# Sequence changes in a minibinder against a bacterial Fe-S oxidoreductase

Target, a bacterial Fe-S oxidoreductase: MAAKEVLCVRCAGKGKTCCQGTEVYVTLGDVGRICRQTGATHFTELAPVFNPVYSDQSHDPVWQAYVFRRDGRRRVLKRSPSGDCTFLTTTGCRLPMEVRPLVCRLFPFSYTSGGIGPEFDPGCPVSLLEPGESLIDALHMSPDQAHEWHRKLYEEILFDGDDYWPDLRLAI

Starting binder: SEPTLEELLEEAKKRMPQEEFEAVVRDMQRRLEEVQSNPDFEELKRRHRALKAESKALLQRLIAENA

The predicted pose of the binder on its target:
Amino acid sequence: MAAKEVLCVRCAGKGKTCCQGTEVYVTLGDVGRICRQTGATHFTELAPVFNPVYSDQSHDPVWQAYVFRRDGRRRVLKRSPSGDCTFLTTTGCRLPMEVRPLVCRLFPFSYTSGGIGPEFDPGCPVSLLEPGESLIDALHMSPDQAHEWHRKLYEEILFDGDDYWPDLRLAI
Amino acid sequence: SEPTLEELLEEAKKRMPQEEFEAVVRDMQRRLEEVQSNPDFEELKRRHRALKAESKALLQRLIAENA
Repeated sequence: MAAKEVLCVRCAGKGKTCCQGTEVYVTLGDVGRICRQTGATHFTELAPVFNPVYSDQSHDPVWQAYVFRRDGRRRVLKRSPSGDCTFLTTTGCRLPMEVRPLVCRLFPFSYTSGGIGPEFDPGCPVSLLEPGESLIDALHMSPDQAHEWHRKLYEEILFDGDDYWPDLRLAI
Repeated sequence: SEPTLEELLEEAKKRMPQEEFEAVVRDMQRRLEEVQSNPDFEELKRRHRALKAESKALLQRLIAENA
């Protein structure tokens, strides 16, 4: 059989992607990579958690300590008025994998600072998997790549806690 | 013990003429955006830390000059 389309493309074809109505945390490293690739500015915002599913970080003290600012906000991708990610297209994310936010590269795996866990985010449409198809294969992901993305994510999270900046637009 | 950047911005805002304060903040924002567009994370980190230190030092000087 020919290789199946990556799961994200299958999801985009169904109009039910993780990029619709999701709150995507981005690191400063993600900002730099996306800006270089796209020339875009102003594609992030500081937002509080709206969906409680994103507030359940009690089992990951590093995430709790470094991702959330003192006011409870964190840097996330802006959404269109319809709730879609600005980089979502009819064929999935238009960003190359190496430019995508690290959390997007790791979706739908669960993880903490201690590593990648065995459980998947319940928002992942595993119903689109073929019988016998593994999620890793469907995502075209290798275990080594996932571990490298995880390592990079937590390195960049720790820097977010070190380099706090107020929203300068609000200072004026 | 060291004041935060936010605290320095609030104090500078109180002491400086409005136009001068706004010009300082706009320049800080422009420089921050330049740093944050760098795809090299090690260089981004270095420049981010340097810009923060420079900005705090500038605000402390401006606060003192407008005491």

All structures and effects of sequence changes here are computed predictions, not measurements.

## Trial 1

Problem: Binder Glu6 hydrogen-bonds to target Tyr164 and rests against Pro166. Is the Glu6Asp variant predicted to bind less well than the starting design?

Solution: No, about as well, so the starting design remains the incumbent, the best so far. Asp6 keeps the target Pro166 contact but loses the hydrogen bond, which suggests that bond contributes little here.

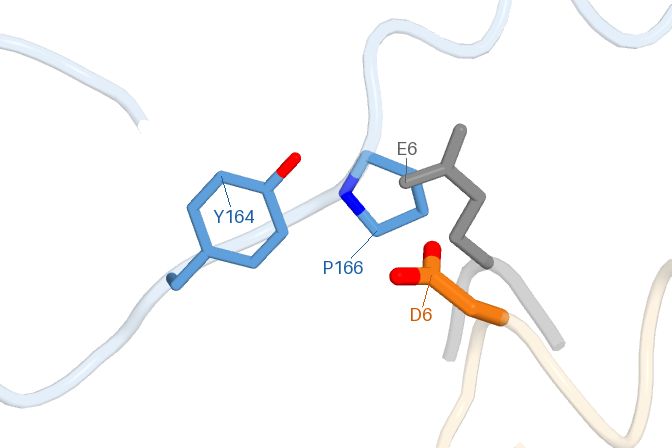
Glu6Asp beside target Tyr164 and Pro166, with the old side chain gray, the new one orange and target residues blue. The close-ups each come from a single predicted structure, whose polar contacts are dashed; the text follows the consensus of the predictions, so the two can differ.

## Trial 2

Problem: Binder Lys45, in helix 3, forms a salt bridge with target Glu155 and touches Phe159. For Lys45Ile, which way does predicted binding move, if at all?

Solution: Downward, and the change is dropped. The variant cannot be placed reliably. Isoleucine cannot form the salt bridge, which probably matters in this binding arrangement.

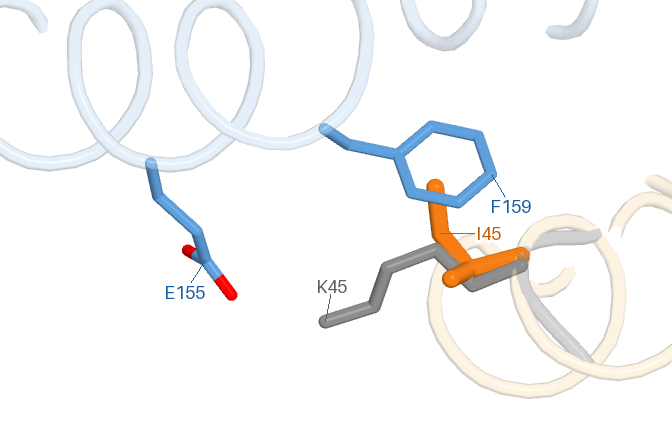
Lys45Ile laid onto the earlier pose, with target Glu155 and Phe159.

## Trial 3

Problem: Binder Phe21, in helix 2, grazes target Ala171. Would you expect Phe21Tyr to loosen the binder's hold?

Solution: No, the predicted hold is about the same, and the incumbent stays. Tyr21 hydrogen-bonds to the target Ala171 backbone, while binder Lys13 switches its bond to target Ile172. Binder Glu6 and Lys52 each lose an interaction, perhaps offsetting the gain.

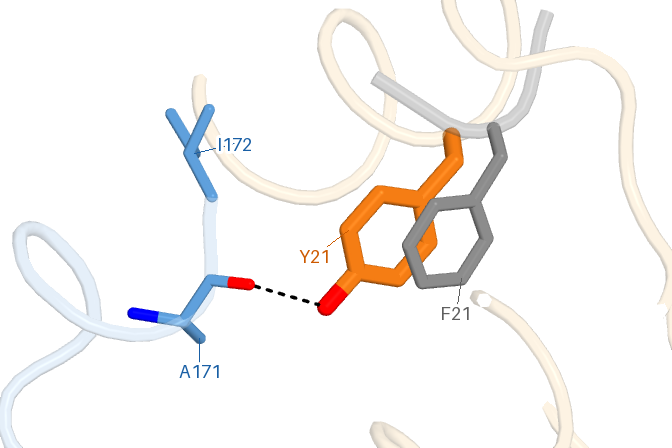
Phe21Tyr with target Ala171 and Ile172.

## Trial 4

Problem: Binder Glu22 touches target Ile172, binder Gln29 meets target Leu168, and binder Phe41 lies against target Gly29, Glu155, Glu156 and Phe159. Does Glu22Tyr/Gln29Val/Phe41Tyr weaken the interaction?

Solution: Yes, the predicted interaction weakens, and the set is discarded. No dependable pose emerges. The added hydroxyl at binder position 41 may fit poorly, but the three effects cannot be separated.

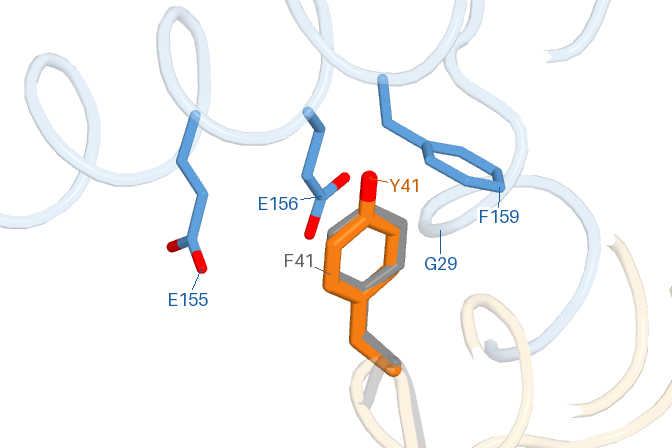
Phe41Tyr laid onto the earlier pose, with target Gly29, Glu155, Glu156 and Phe159.

## Trial 5

Problem: Binder Leu5 sits against target Trp165 and Pro166, binder Leu9 skims target Pro166 and Leu168, and binder Glu33 just reaches target His42. With Leu5Lys/Leu9Phe/Glu33Gln, does the binder become less sticky?

Solution: Yes, it is predicted to be less sticky, and the incumbent stays. Its placement is uncertain. Putting charged lysine against a nonpolar patch is one plausible cause, though it is not tested alone.

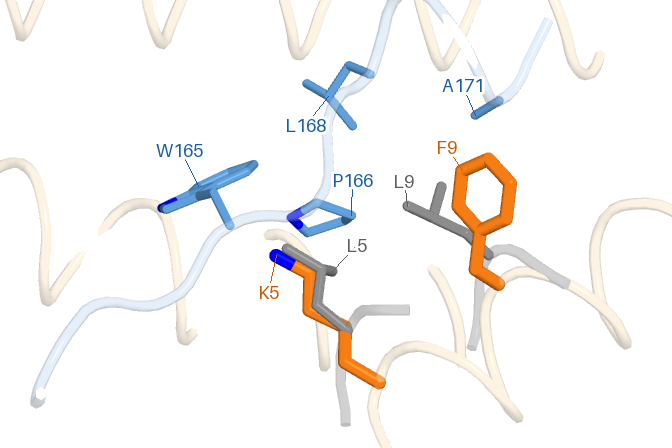
Leu5Lys/Leu9Phe laid onto the earlier pose, with target Trp165, Pro166, Leu168 and Ala171.

## Trial 6

Problem: Binder Glu6 contacts target Tyr164 and Pro166, binder Glu22 touches target Ile172, and binder Gln36 meets target Leu28 and shares a backbone hydrogen bond with target Gly32. If we swap in Glu6Pro/Glu22Phe/Gln36Asn, does the binder hold on any differently?

Solution: Yes, its predicted hold loosens, and the changes are dropped. No trustworthy pose remains. Proline lacks a backbone amide hydrogen and might disturb helix 1, but either other change could be responsible.

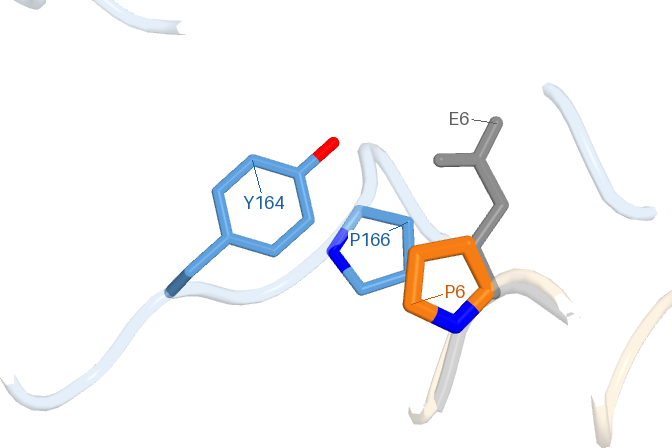
Glu6Pro laid onto the earlier pose, with target Tyr164 and Pro166.

## Trial 7

Problem: Binder Leu44, in helix 3, leans on target Leu28. Does the Leu44Ile variant bind less well than the incumbent?

Solution: No, it is predicted to bind about as well, and the incumbent stays. Ile44 keeps the same partner, so this contact seems to tolerate either branching pattern.

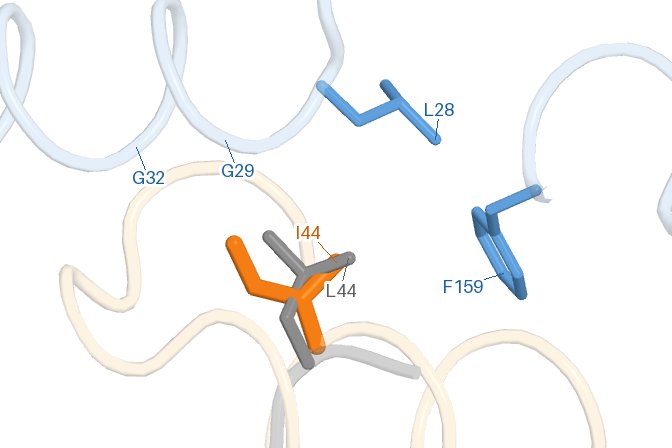
Leu44Ile with target Leu28, Gly29, Gly32 and Phe159.

## Trial 8

Problem: Binder Glu6 contacts target Tyr164 and Pro166, while binder Phe41 and Lys45 both engage target Glu155 and Phe159. For Glu6Asp/Phe41Leu/Lys45Ile, what is the direction of any change in binding?

Solution: Upward: predicted binding improves, and this variant becomes the incumbent. The pose shifts. Binder Leu41 now meets target Arg151 and Tyr154, binder Ile45 meets target Leu158, and binder Asp6 hydrogen-bonds to target Tyr164. The binder also gains contacts with target Asp163 and Pro166, and gives up others at target Leu28, Cys35 and Arg36.

Alone, Glu6Asp is neutral and Lys45Ile harmful. Phe41Leu may permit a pose in which isoleucine finds a nonpolar partner, but only the combination is shown to help.

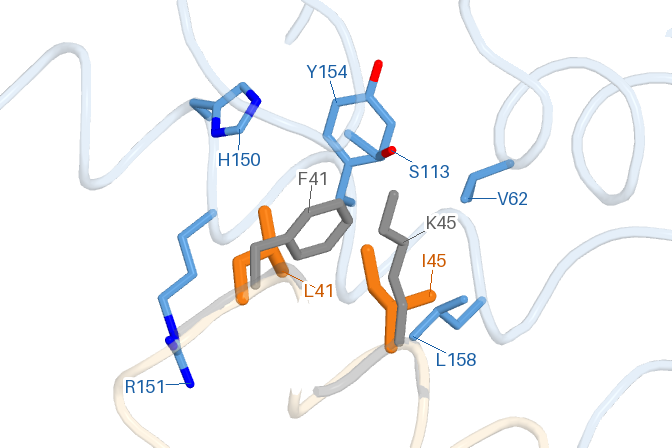
Phe41Leu/Lys45Ile, with the earlier binder laid onto the variant's pose, near target Val62, Arg151, Tyr154 and Leu158.

## Trial 9

Problem: Binder Asp6 hydrogen-bonds to target Tyr164, binder Met28 touches target Leu168, and the backbone of binder Pro39 bonds to target Arg151. Would you expect Asp6Lys/Met28Trp/Pro39Asp to loosen the hold?

Solution: Yes, the modelled hold loosens, and the set is discarded. Both hydrogen bonds survive, Trp28 rests on target Trp165 instead of Leu168, and binder Phe21 and Gln29 gain interactions. These contacts do not explain the decline.

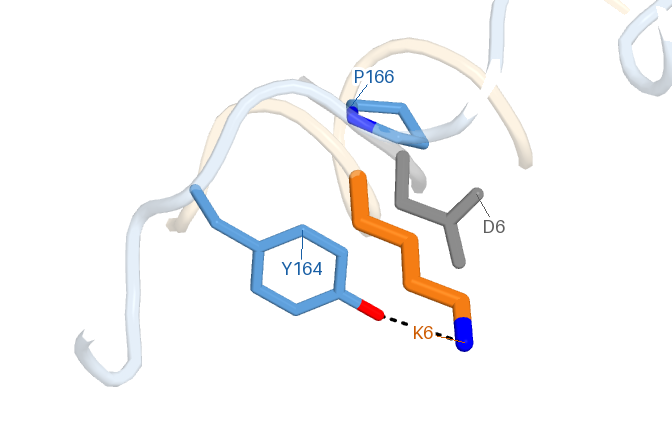
Asp6Lys with target Tyr164 and Pro166.

## Trial 10

Problem: Binder Gln29 touches target Leu168, binder Leu41 meets target Arg151 and Tyr154, and binder Leu51 lies against target Trp165. Does Gln29Asp/Leu41Phe/Leu51Val weaken the interaction?

Solution: Yes, the predicted interaction weakens greatly, and the incumbent stays. The binder has no reliable placement. A charge near target Leu168, extra bulk near Tyr154 or a shorter reach toward Trp165 could each contribute.

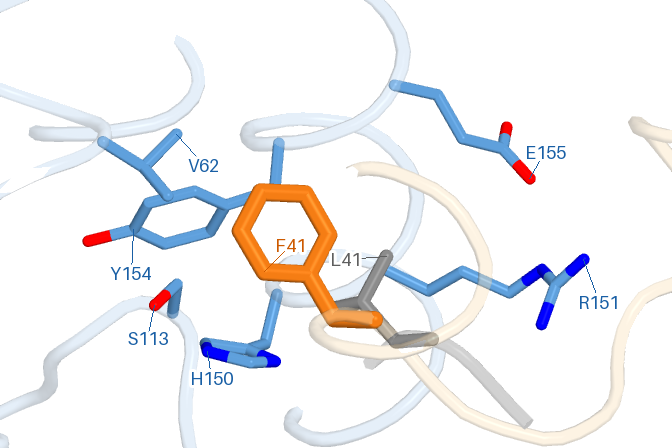
Leu41Phe laid onto the earlier pose, near target His150, Arg151, Tyr154 and Glu155.

## Trial 11

Problem: Binder Val25, in helix 2, nestles against target Leu168 and Ile172. With Val25Asn, does the binder become less sticky?

Solution: Yes, it is predicted to be far less sticky, so valine stays. The pose becomes uncertain. A polar amide between two aliphatic side chains probably gives up water without finding hydrogen-bond partners in return.

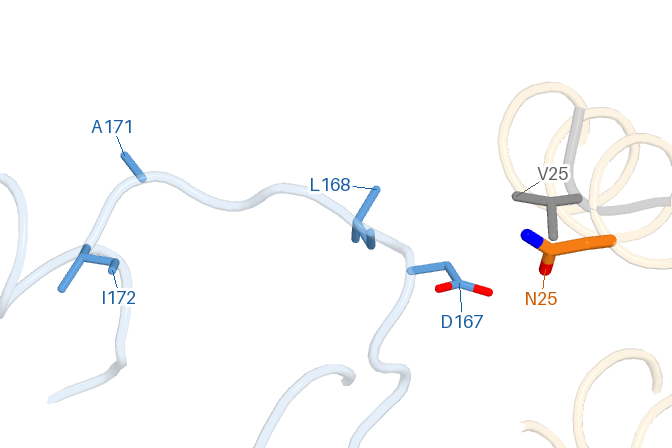
Val25Asn with target Asp167, Leu168, Ala171 and Ile172.

## Trial 12

Problem: Binder Thr4 touches target Asp163, binder Leu41 meets target Arg151 and Tyr154, and binder His48 rests on target Leu158. If we swap in Thr4Ser/Leu41Phe/His48Leu, does the binder hold on any differently?

Solution: Yes, its computed hold is much weaker, and the changes are dropped. No dependable pose is found. Leu41Phe is a suspect because it also appears in trial 10, but losing the ring at binder position 48 or the methyl at position 4 may matter too.

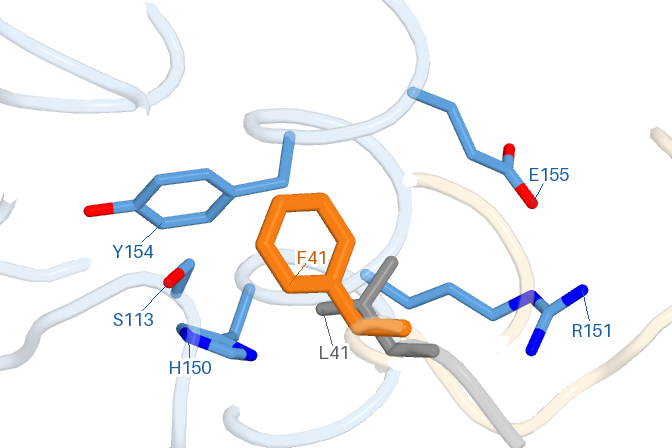
Leu41Phe laid onto the earlier pose, near target Ser113, Arg151 and Tyr154.

## Trial 13

Problem: Binder Val25 contacts target Leu168 and Ile172. For Val25Arg, which way does binding move, if at all?

Solution: Downward: predicted binding deteriorates, and valine stays. Arg25 only brushes target Asp167 and Leu168, and binder Glu42 loses contact with target Gly114. The decline is smaller than with asparagine, but both suggest that this spot favors a compact nonpolar residue.

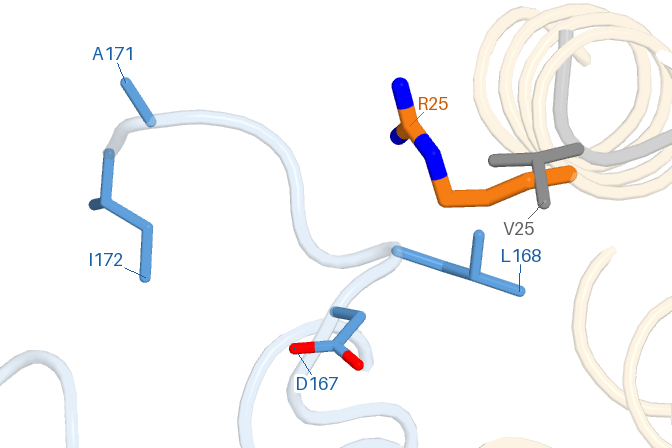
Val25Arg with target Asp167, Leu168, Ala171 and Ile172.

## Trial 14

Problem: Binder Thr4, in the loop before helix 1, lies against target Asp163. Would you expect Thr4Glu to loosen the hold?

Solution: Yes, the predicted hold loosens sharply, and threonine stays. The variant cannot be positioned with confidence. Repulsion between the new carboxylate and target Asp162 and Asp163 is a likely reason.

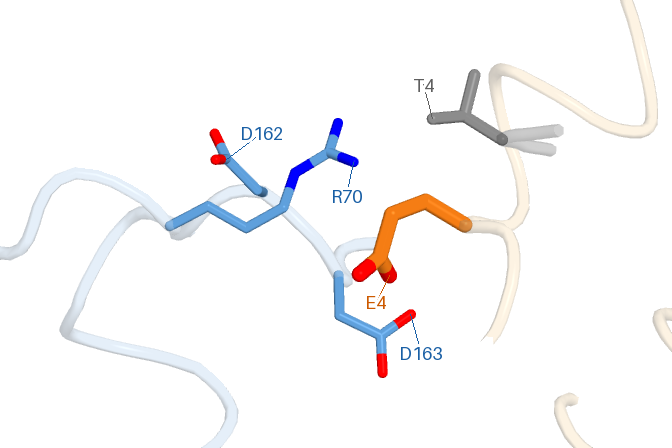
Thr4Glu with target Arg70, Asp162 and Asp163.

## Trial 15

Problem: Binder Lys13, in helix 1, hydrogen-bonds to the backbone of target Ala171. Does Lys13Phe weaken the interaction?

Solution: Yes, the modelled interaction weakens greatly, and lysine stays. No reliable pose results. Phenylalanine's side chain cannot donate that hydrogen bond, which may help secure the end of the target chain.

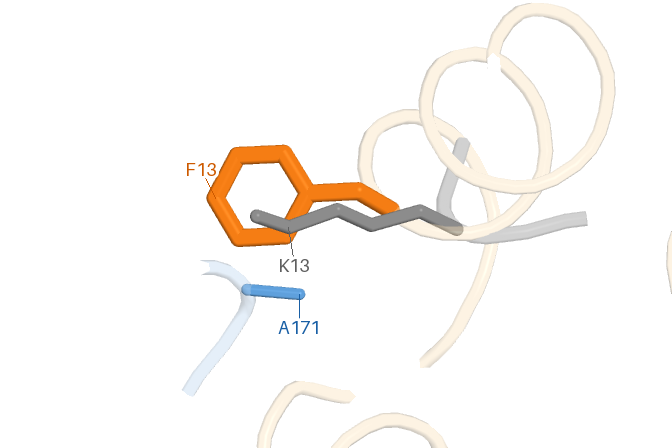
Lys13Phe with target Ala171.

## Trial 16

Problem: Binder His48, in helix 3, rests on target Leu158. With His48Phe, does the binder become less sticky?

Solution: No, it is predicted to be far stickier, and this variant becomes the incumbent. Phe48 keeps target Leu158 and adds Tyr66, Phe159 and Trp165, although binder Gln36 loses its contact with target Phe159. A larger, nonpolar ring probably fills this mostly aromatic pocket better than polar histidine does.

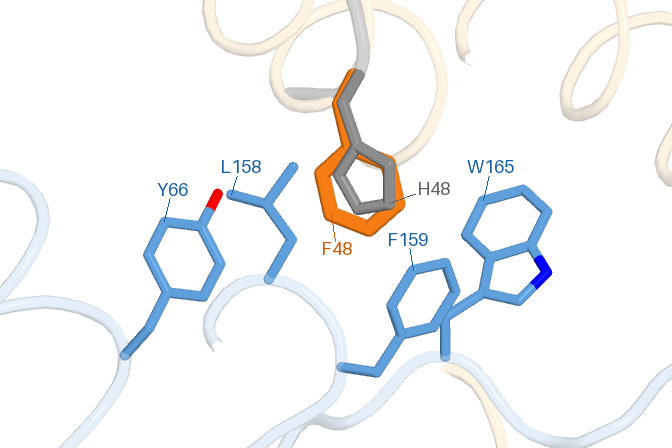
His48Phe with target Tyr66, Leu158, Phe159 and Trp165.

## Trial 17

Problem: Binder Leu5 touches target Trp165 and Pro166, and its backbone bonds to target Asp163. Binder Glu22 meets target Ile172, and binder Leu41 meets target Arg151 and Tyr154. If we swap in Leu5Ala/Glu22Ile/Leu41Phe, does the binder hold on any differently?

Solution: Yes, its predicted hold is far weaker, and the set is discarded. Its placement is unclear. Alanine probably sacrifices nonpolar contact, and Leu41Phe again accompanies a large loss, but no change is isolated.

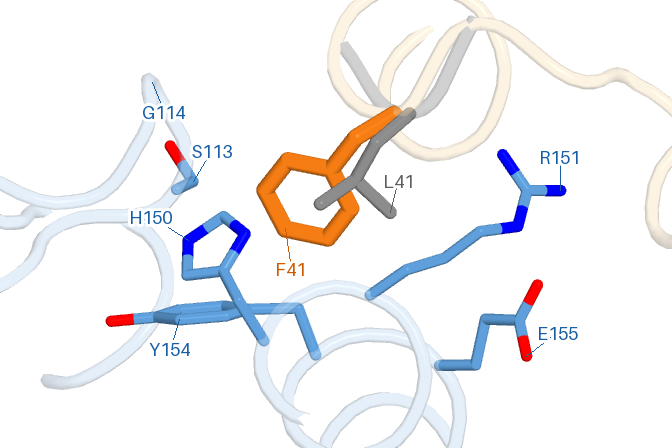
Leu41Phe laid onto the earlier pose, near target Gly114, Arg151 and Tyr154.

## Trial 18

Problem: Binder Leu44 now only skims target Arg151, Glu155 and Leu158. Does the Leu44Asn variant bind less well than the incumbent?

Solution: Yes, it is predicted to bind less well, and leucine stays. The pose shifts and Asn44 meets target Phe159. Among other rearrangements, binder Asp6 trades target Tyr164 for a salt bridge with target Arg69, and binder Leu32 leaves target Phe159. Since isoleucine is tolerated in the starting pose, a nonpolar residue here may help seat helix 3.

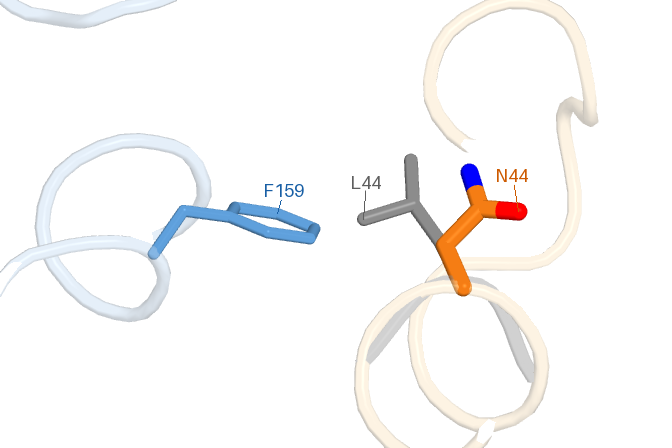
Leu44Asn near target Phe159, with the earlier binder laid onto the variant's pose.

## What this target wants from a binder

The best design comes from trial 16, carries Glu6Asp/Phe41Leu/Lys45Ile/His48Phe, and is predicted to bind far better than the start, with a confidently modelled interface.

Final binder: SEPTLDELLEEAKKRMPQEEFEAVVRDMQRRLEEVQSNPDLEELIRRFRALKAESKALLQRLIAENA

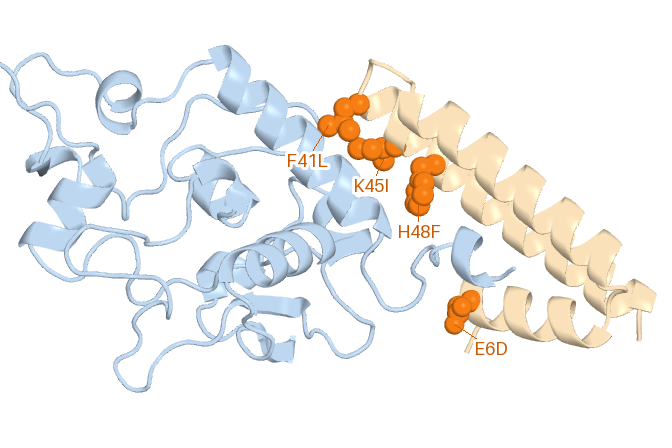
The final complex, with the target pale blue, the binder pale orange and the side chains that differ from the start as orange spheres.

The predictions favor a nonpolar core against target Tyr66, Leu158, Phe159 and Trp165. Phenylalanine at binder position 48 reaches all four and gives the clearest single gain. Binder Leu5, Met28, Leu32 and Leu51 also gather around target Trp165. Aliphatic residues extend this surface, with binder Leu41 on target Arg151 and Tyr154, binder Ile45 on target Val62 and Leu158, and binder Val25 on target Leu168 and Ile172. Ile45 depends on context, since it is unfavorable when introduced alone.

At the edges, the predictions favor polar residues. Binder Lys13 bonds to the target Ala171 backbone, binder Asp6 bonds to target Tyr164, and binder Thr4, Lys52 and Lys56 surround target Asp163.

They disfavor glutamate at binder position 4, phenylalanine at 13, polar or charged residues at 25, and asparagine at 44. Restoring phenylalanine at 41 or replacing Leu5 also looks risky, although that evidence comes only from combined changes.